Designing a small binder for a bacterial hydrolase domain

How does a small protein hold on to a surface that combines greasy side chains with an exposed strand edge? The side chains need shelter from water, while the backbone needs hydrogen bonds to replace any water displaced. That is the problem posed by this part of a bacterial AB hydrolase-1 domain-containing protein. Every complex here is a computed model, and every outcome is a prediction rather than a measurement.

Target: MLTQPVREEQIALDDVALHYVQWGQQGTPIICIHGLTANAFCFQAFADYLAPSHRVFAYDLRGRGDSAKPAQGYSVPIHAADLAHLIDAWN

Starting binder, 90 residues: QELREIEDEDDKAKFLDIDEDLKALADKFKPEDDNSSMFIVKLPKRKMIIAAFFDFGDDDDEEDYEFVLEIVSEFLKKTGDPDFLFFRVR

Predicted complex (target, then binder):
Amino acid sequence: MLTQPVREEQIALDDVALHYVQWGQQGTPIICIHGLTANAFCFQAFADYLAPSHRVFAYDLRGRGDSAKPAQGYSVPIHAADLAHLIDAWN
Amino acid sequence: QELREIEDEDDKAKFLDIDEDLKALADKFKPEDDNSSMFIVKLPKRKMIIAAFFDFGDDDDEEDYEFVLEIVSEFLKKTGDPDFLFFRVR
């Protein structure tokens, strides 16, 4: 049985909106990052284990899944800035 | 600048003892049972965890692993959190 997300939304960063899924309502936040050929839902089984005691946030990288797909801005530093914003938003 | 895997049993035990749910997940992704990998970064100052998962049965997995590792490494350089713990499940 799949754990139901408590939230599935777009979060606006500086120049893009990124899609994310949250499982769980309380506990230590876990920020899940998918590989380039996947999306946030690859973490469903991970969330099934951890959502009872953790807040599990999985997001789609820019250019992937349901996140914004700008024409440019895919360098490692830009991806890292996305991660930093999300960590601040979900702490 | 280089992320180290937790290979020392004392360090691995301390990491896993802190979070029983991550211990259960680490047991699920045993190296001998699957072509998948996961790394976990614990950020003590922020009281947060970063997790990344890969399926090495795909030709893209090595590139994906390196790419996501570079993202997290770049983030860690900018935050200046020298006390992070890196644990590669596989």

The binder lays its second strand along target Pro29 to Ile33. Its second helix faces target Phe46 and Tyr49, and its third runs from target Leu36 to Ile87. Each trial changes the template, meaning the best binder so far.

1. What follows from p.Lys47Asn + p.Ala51Ile + p.Phe54Asn, all on the second strand? Lys47 grazes target Thr28 and Pro29, Ala51 pairs its backbone with target Ile31 and Ile33 and touches Phe46, and Phe54 meets target Gly35. Prediction: the design ranks about the same, and the template stays. Ile51 keeps the pairing and adds target Ile30, while both asparagines make only faint contact. A branched side chain seems tolerable at 51.

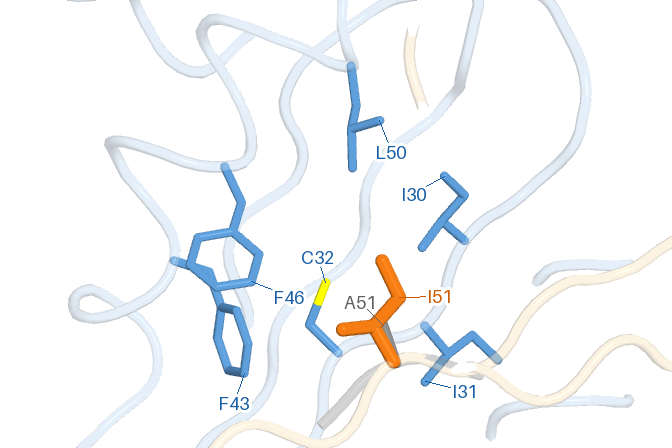
Binder p.Ala51Ile near target Ile30, Cys32 and Phe46, with the old side chain gray, the new one orange and target residues blue. Only one of the repeated predictions is pictured each time, with dashes for its possible hydrogen bonds; the text counts only contacts that most of the models share.

2. How does p.Lys28Leu + p.Leu43Glu + p.Ala51Asp fare? Lys28 rests on target Tyr49, first-strand Leu43 brushes target Ile87, and Ala51 sits beside target Phe46. Prediction: it ranks far worse. No reliable binding arrangement emerges. Burying carboxylates against hydrophobic surface is a plausible cause, although no single change can be blamed.

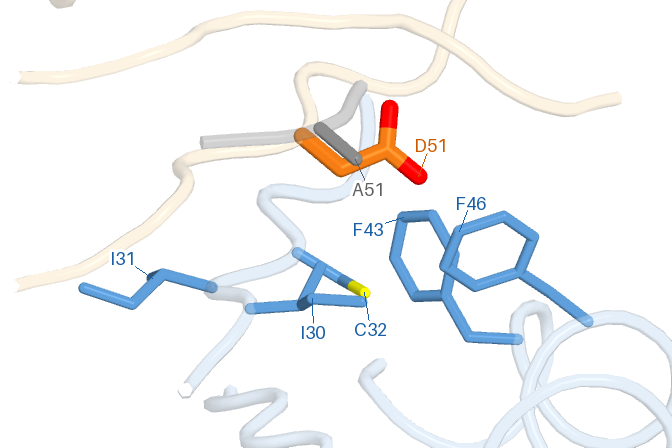
Binder p.Ala51Asp with target Ile30, Cys32 and Phe46.

3. What about p.Lys28Arg + p.Met38Phe + p.Asp60Glu? Lys28 touches target Tyr49, first-strand Met38 touches target Phe46, and third-helix Asp60 has no lasting partner. Prediction: binding is essentially unchanged, so the template stands. Arg28 and Phe38 keep the same partners and Glu60 finds none, probably because each retains its predecessor's general character.

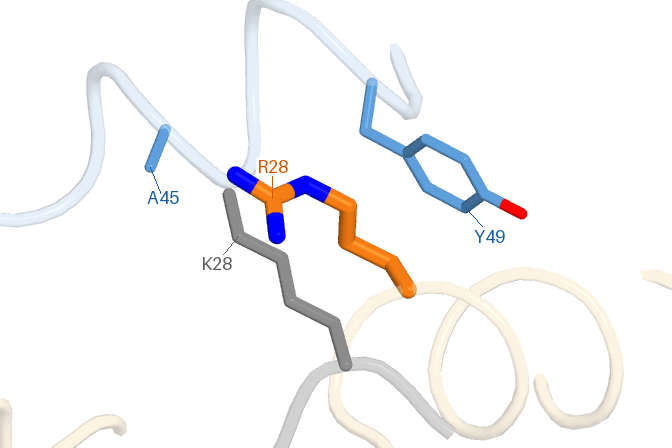
Binder p.Lys28Arg beside target Ala45 and Tyr49.

4. Where does p.Lys28Ala + p.Met48Lys + p.Phe75Tyr lead? Lys28 contacts target Tyr49. Met48, on the second strand, meets target Pro29, Ile31, Ile87 and Asn91, and third-helix Phe75 covers target Leu83, Ala84 and Ile87. Prediction: the modelled interface improves, and this becomes the template. Ala28 nestles against target Phe46, Tyr49 and Leu50, perhaps letting its helix sit closer. Lys48 still lies on target Pro29 and Ile31, while hydrogen bonding to Asn91 and the backbone of Ile87 and Trp90. Tyr75 keeps the old ring's partners. The credit cannot be divided.

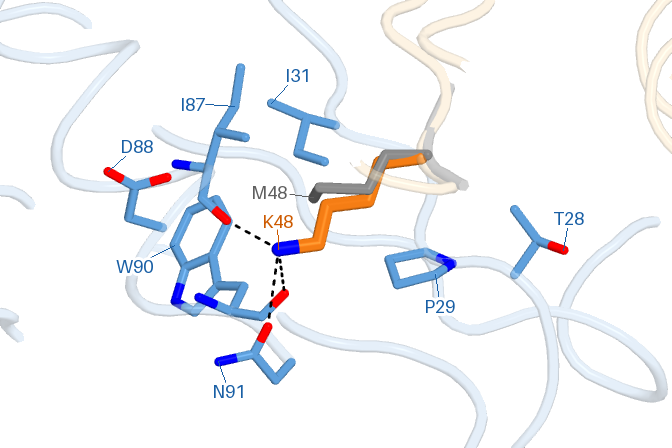
Binder p.Met48Lys among target Pro29, Ile31, Ile87, Trp90 and Asn91.

5. What comes of p.Leu25Met + p.Arg46Ser + p.Ala51Thr? Second-helix Leu25 touches target Ile30, Phe46 and Leu50, loop residue Arg46 forms a salt bridge with target Asp88, and Ala51 adjoins target Phe46. Prediction: this is a better predicted binder, and all three changes carry forward. Met25 retains target Ile30 and Phe46, while Ser46 gives up the salt bridge. Thr51 preserves the backbone pairing and adds target Cys32. Threonine favors strands and may fill this space more snugly, though its contribution is not isolated.

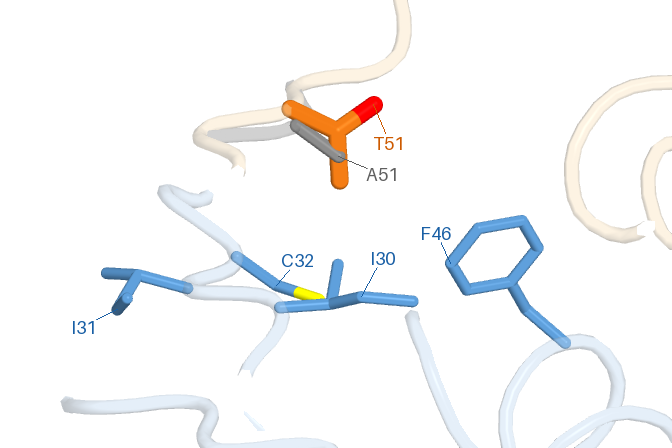
Binder p.Ala51Thr with target Ile30, Cys32 and Phe46.

6. What does p.Met25Leu + p.Tyr75Val + p.Gly80Pro do? Met25 lies against target Ile30 and Phe46, Tyr75 spans target Leu83, Ala84 and Ile87, and loop residue Gly80 has no stable contact. Prediction: the modelled interface deteriorates sharply. Leu25 loses target Ile30, and Val75 reaches only target Ala80 and Leu83. Valine probably covers too little of this patch, and proline may strain the loop.

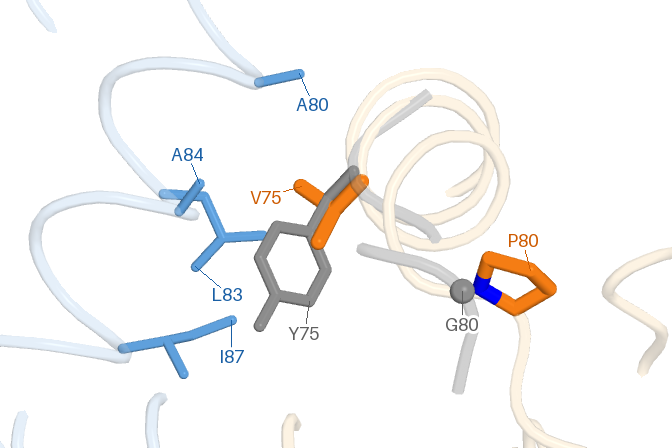
Binder p.Tyr75Val + p.Gly80Pro with target Ala80, Leu83, Ala84 and Ile87.

7. How about p.Asp21Ala + p.Thr51Phe + p.Gly57Ser? Second-helix Asp21 now hydrogen bonds to target Thr28 and His54, Thr51 touches target Cys32 and Phe46, and loop residue Gly57 lacks a regular partner. Prediction: the variant is predicted to bind much worse. The binder shifts, Ala21 meets target Tyr49 instead, and Phe51 loses the backbone pairing. The ring may be too bulky to let the strands meet.

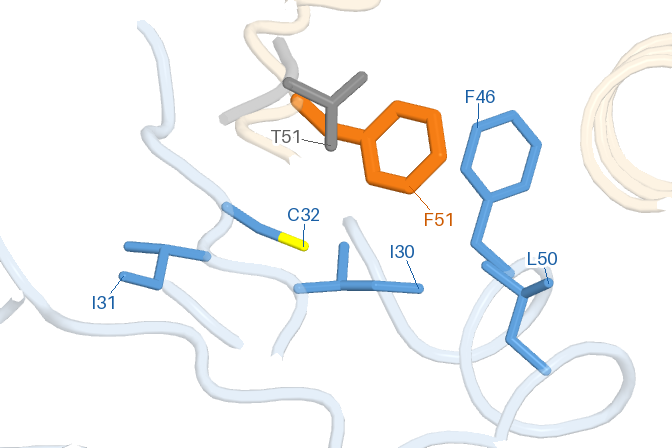
Binder p.Thr51Phe among target Ile30, Cys32, Phe46 and Leu50.

8. What happens with p.Ala24Pro + p.Ala28Pro + p.Ala52Leu? Ala24 skims target Tyr49, Leu50 and His54, Ala28 sits against target Phe46, Tyr49 and Leu50, and Ala52 grazes target Ile33 and Phe43. Prediction: it ranks far worse. The binder moves, and Leu52 takes up the pairing with target Ile31 and Ile33, suggesting a slipped strand. Pro24 has no lasting contact and Pro28 keeps only target Tyr49. Lacking a backbone NH, prolines probably distort the second helix.

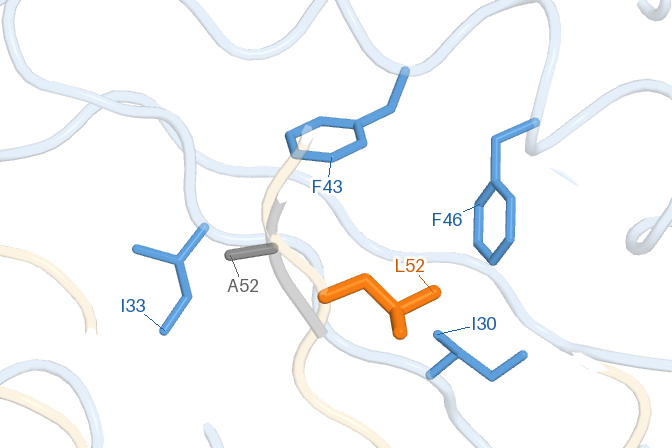
Binder p.Ala52Leu with target Ile30, Ile33, Phe43 and Phe46.

9. How does the model respond to p.Ala24Asp + p.Met38Leu + p.Ile71Ala? Ala24 lies near target His54, Met38 meets target Phe46, and third-helix Ile71 rests on target His79 and Ala80. Prediction: the set is predicted to impair binding. Asp24 touches target His54, Leu38 keeps target Phe46, and Ala71 trades target His79 for Leu83. The smaller side chain may leave the helices loosely packed.

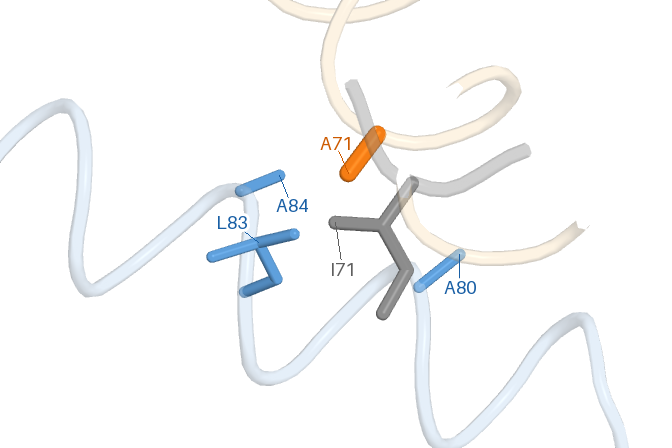
Binder p.Ile71Ala near target Ala80, Leu83 and Ala84, with the old binder laid onto the new pose.

10. What should we expect of p.Asp21Gln + p.Ala28Asn + p.Glu74Leu? Asp21 bonds to target Thr28 and His54, Ala28 adjoins target Phe46, Tyr49 and Leu50, and third-helix Glu74 touches target Val76, Pro77 and Ala80. Prediction: this is a much poorer predicted binder. The complex rearranges, with Gln21 bonding to target Ser53 and His54 and Asn28 scarcely reaching target Tyr49. Leu74 keeps the same partners, so the trouble more likely lies in the second helix.

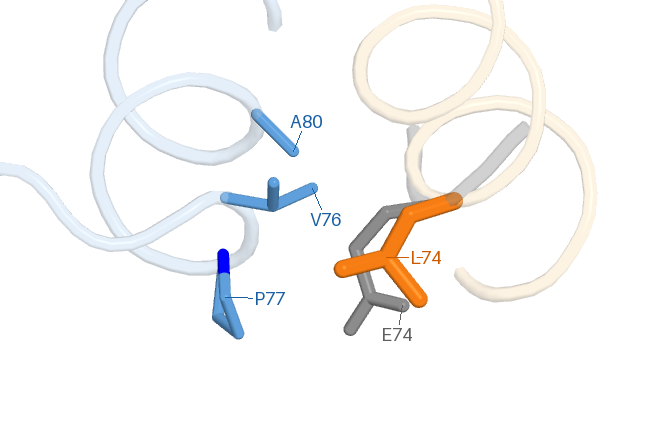
Binder p.Glu74Leu with target Val76, Pro77 and Ala80.

11. What is the effect of p.Phe67Ile + p.Val68Lys + p.Val72Ser, all in the third helix? Phe67 contacts target Leu36, Val76 and His79, Val68 meets target Ile33, and Val72 brushes target Ile33 and Leu83. Prediction: the design ranks far worse. The model cannot place the binder with confidence. Losing a ring and putting charged and polar groups on this face probably undermines its hydrophobic packing.

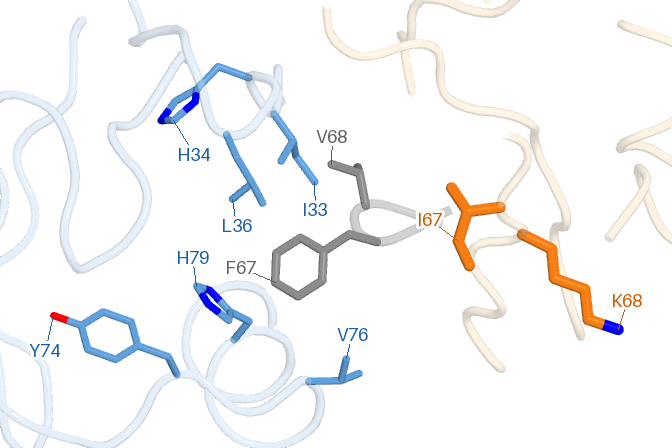
Binder p.Phe67Ile + p.Val68Lys near target Ile33, Leu36, Val76 and His79, with the variant laid onto the earlier design's pose.

12. What do we get from p.Ala28Tyr + p.Thr51Met + p.Val68Leu? Ala28 touches target Phe46, Tyr49 and Leu50, Thr51 touches target Cys32 and Phe46, and Val68 touches target Ile33. Prediction: the modelled interface deteriorates. Tyr28 exchanges target Leu50 for Ala45. Met51 stays paired but exchanges target Cys32 for Phe43, and Leu68 makes only glancing contacts. Binder Asp64 also loses its hydrogen bond to target Leu36. The added bulk may disturb a close fit.

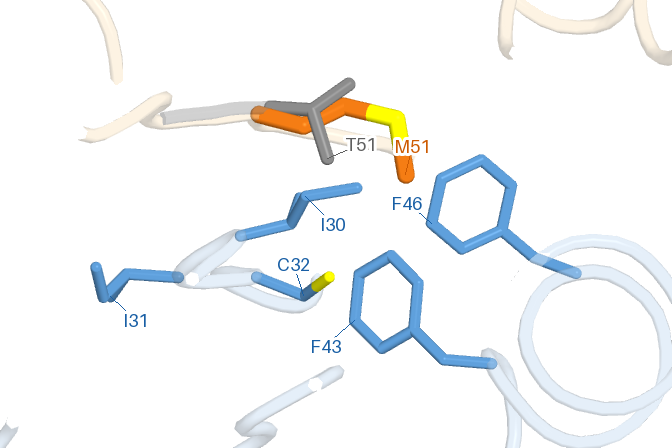
Binder p.Thr51Met among target Cys32, Phe43 and Phe46.

13. How does p.Ala28Lys + p.Lys48Arg + p.Thr51Pro compare? Ala28 fits against target Phe46, Tyr49 and Leu50, Lys48 now lies along target Pro29, Ile31 and Ile87, and Thr51 pairs with target Ile31 and Ile33. Prediction: it is predicted to bind far worse. The binder is displaced, Lys28 only grazes target Tyr49, and Arg48 has no stable partner. Pro51 loses the pairing, probably because it cannot donate a backbone hydrogen bond.

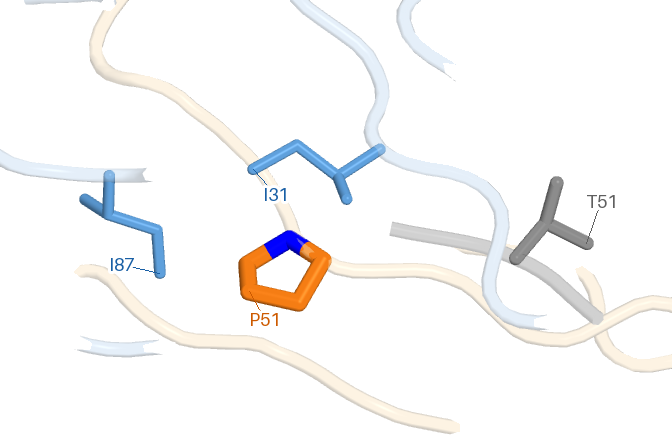
Binder p.Thr51Pro with target Ile31 and Ile87, the old binder laid onto the new pose.

14. What results from p.Leu43Tyr + p.Asp64Leu + p.Phe67Ile? Leu43 brushes target Ile87. Third-helix Asp64 meets target Gly35 and Leu36, bonding to the latter's backbone, and Phe67 touches target Leu36, Val76 and His79. Prediction: the variant ranks worse. The binder shifts and Tyr43 settles on target Ile87, but Leu64 and Ile67 both lose their hold. Leucine's side chain cannot hydrogen bond, and isoleucine probably lacks the ring's reach.

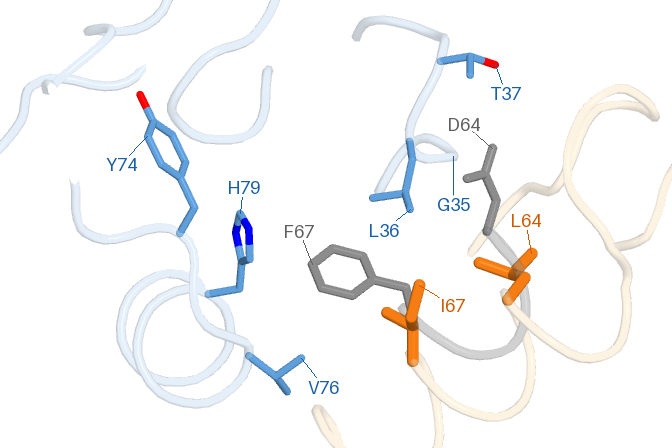
Binder p.Phe67Ile + p.Asp64Leu near target Gly35, Leu36, Val76 and His79.

15. And p.Asp21Val + p.Leu22Val + p.Ala28Lys, all in the second helix? Asp21 bonds to target Thr28 and His54, Leu22 has no regular target contact, and Ala28 meets target Phe46, Tyr49 and Leu50. Prediction: these changes are predicted to impair binding severely. Val21 touches target Leu50 without hydrogen bonding, Val22 finds no partner, and Lys28 retains only target Tyr49. Valine's weak preference for helices may compound those losses.

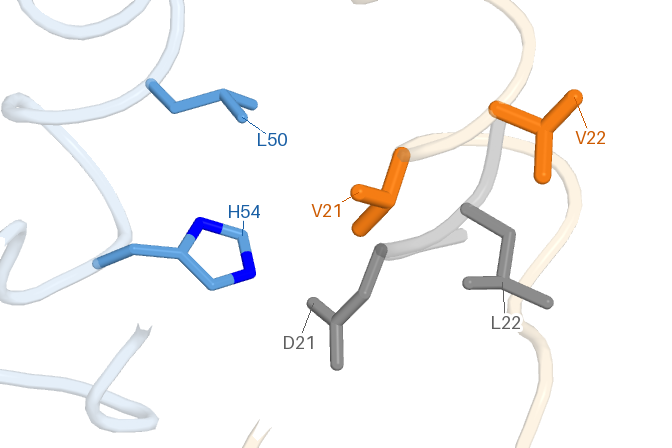
Binder p.Asp21Val + p.Leu22Val with target Leu50 and His54, the old binder laid onto the new pose.

16. Where does p.Ser46Val + p.Ile49Trp + p.Thr51Asn leave us? Ser46 skims target Ile87. Ile49 touches target Thr28 and pairs with Pro29 and Ile31, while Thr51 continues the pairing to target Ile33. Prediction: the modelled interface deteriorates greatly. The binder moves, and none of the new residues holds a contact. Tryptophan may crowd the strand edge, and asparagine suits strands less well than threonine.

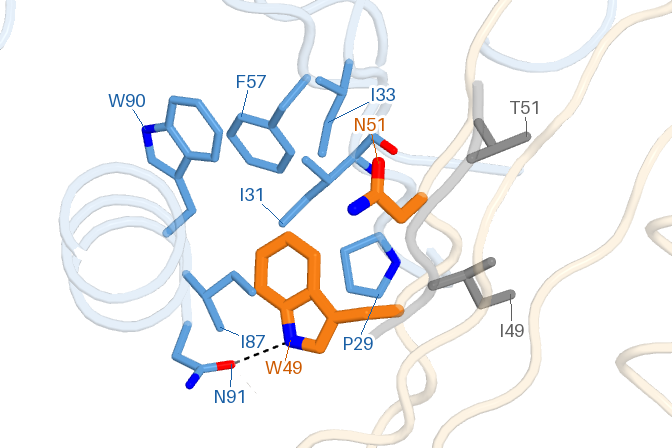
Binder p.Ile49Trp + p.Thr51Asn with target Pro29, Ile31, Ile33 and Ile87.

17. What does p.Ala24Glu + p.Phe53Asn + p.Asp64Glu bring? Ala24 grazes target Tyr49, Leu50 and His54, second-strand Phe53 meets target Phe43 and Phe46, and Asp64 bonds to the backbone of target Leu36. Prediction: it is a poorer predicted binder. Glu24 hydrogen bonds to target Ser53 and Glu64 to target Thr37, but Asn53 keeps only target Phe43. The new polar contacts apparently do not repay the lost aromatic packing.

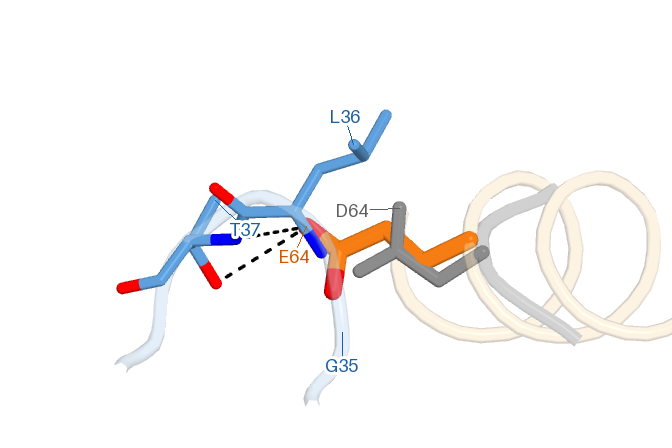
Binder p.Asp64Glu beside target Gly35, Leu36 and Thr37.

The best design is the template from trial 5, carrying p.Leu25Met + p.Lys28Ala + p.Arg46Ser + p.Met48Lys + p.Ala51Thr + p.Phe75Tyr. It ranks far better than the start, and its interface is modelled with confidence.

Final binder: QELREIEDEDDKAKFLDIDEDLKAMADAFKPEDDNSSMFIVKLPKSKKIITAFFDFGDDDDEEDYEFVLEIVSEYLKKTGDPDFLFFRVR

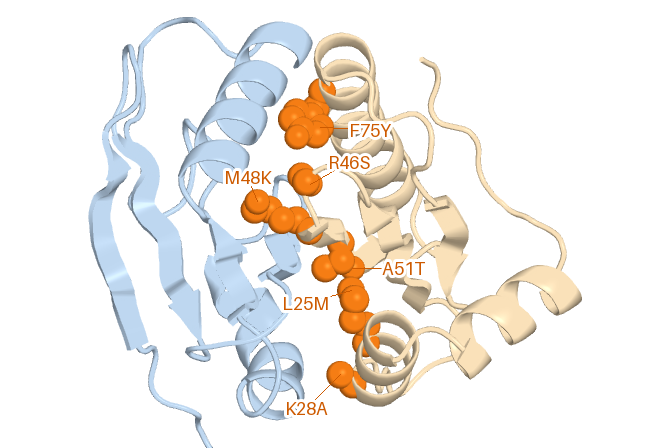
The whole final complex, with the target pale blue, the binder pale orange and side chains that differ from the start as orange spheres.

What, then, does this target want? Since the changes come in groups, preferences at single positions remain inferences. The predictions favor a strand paired with target Pro29, Ile31 and Ile33 through binder Ile49 and a small or beta-branched residue at 51, threonine in the best design. Alongside, binder Lys48 and Ile50 cover target Ile87, and binder Phe53 meets target Phe43 and Phe46.

In the binder's second helix, they favor Asp21 bonding to target Thr28 and His54, hydrophobic Met25 against target Ile30 and Phe46, and little Ala28 against target Phe46, Tyr49 and Leu50. In the third, they favor Asp64 bonding to the target Leu36 backbone, aromatic rings at 67 and 75, and hydrophobic Val68 and Ile71 between them.

The predictions argue against proline in the contacting helix or strand, bulky side chains at 49 and 51, charges on buried hydrophobic faces, and greasy replacements for the hydrogen-bonding aspartates.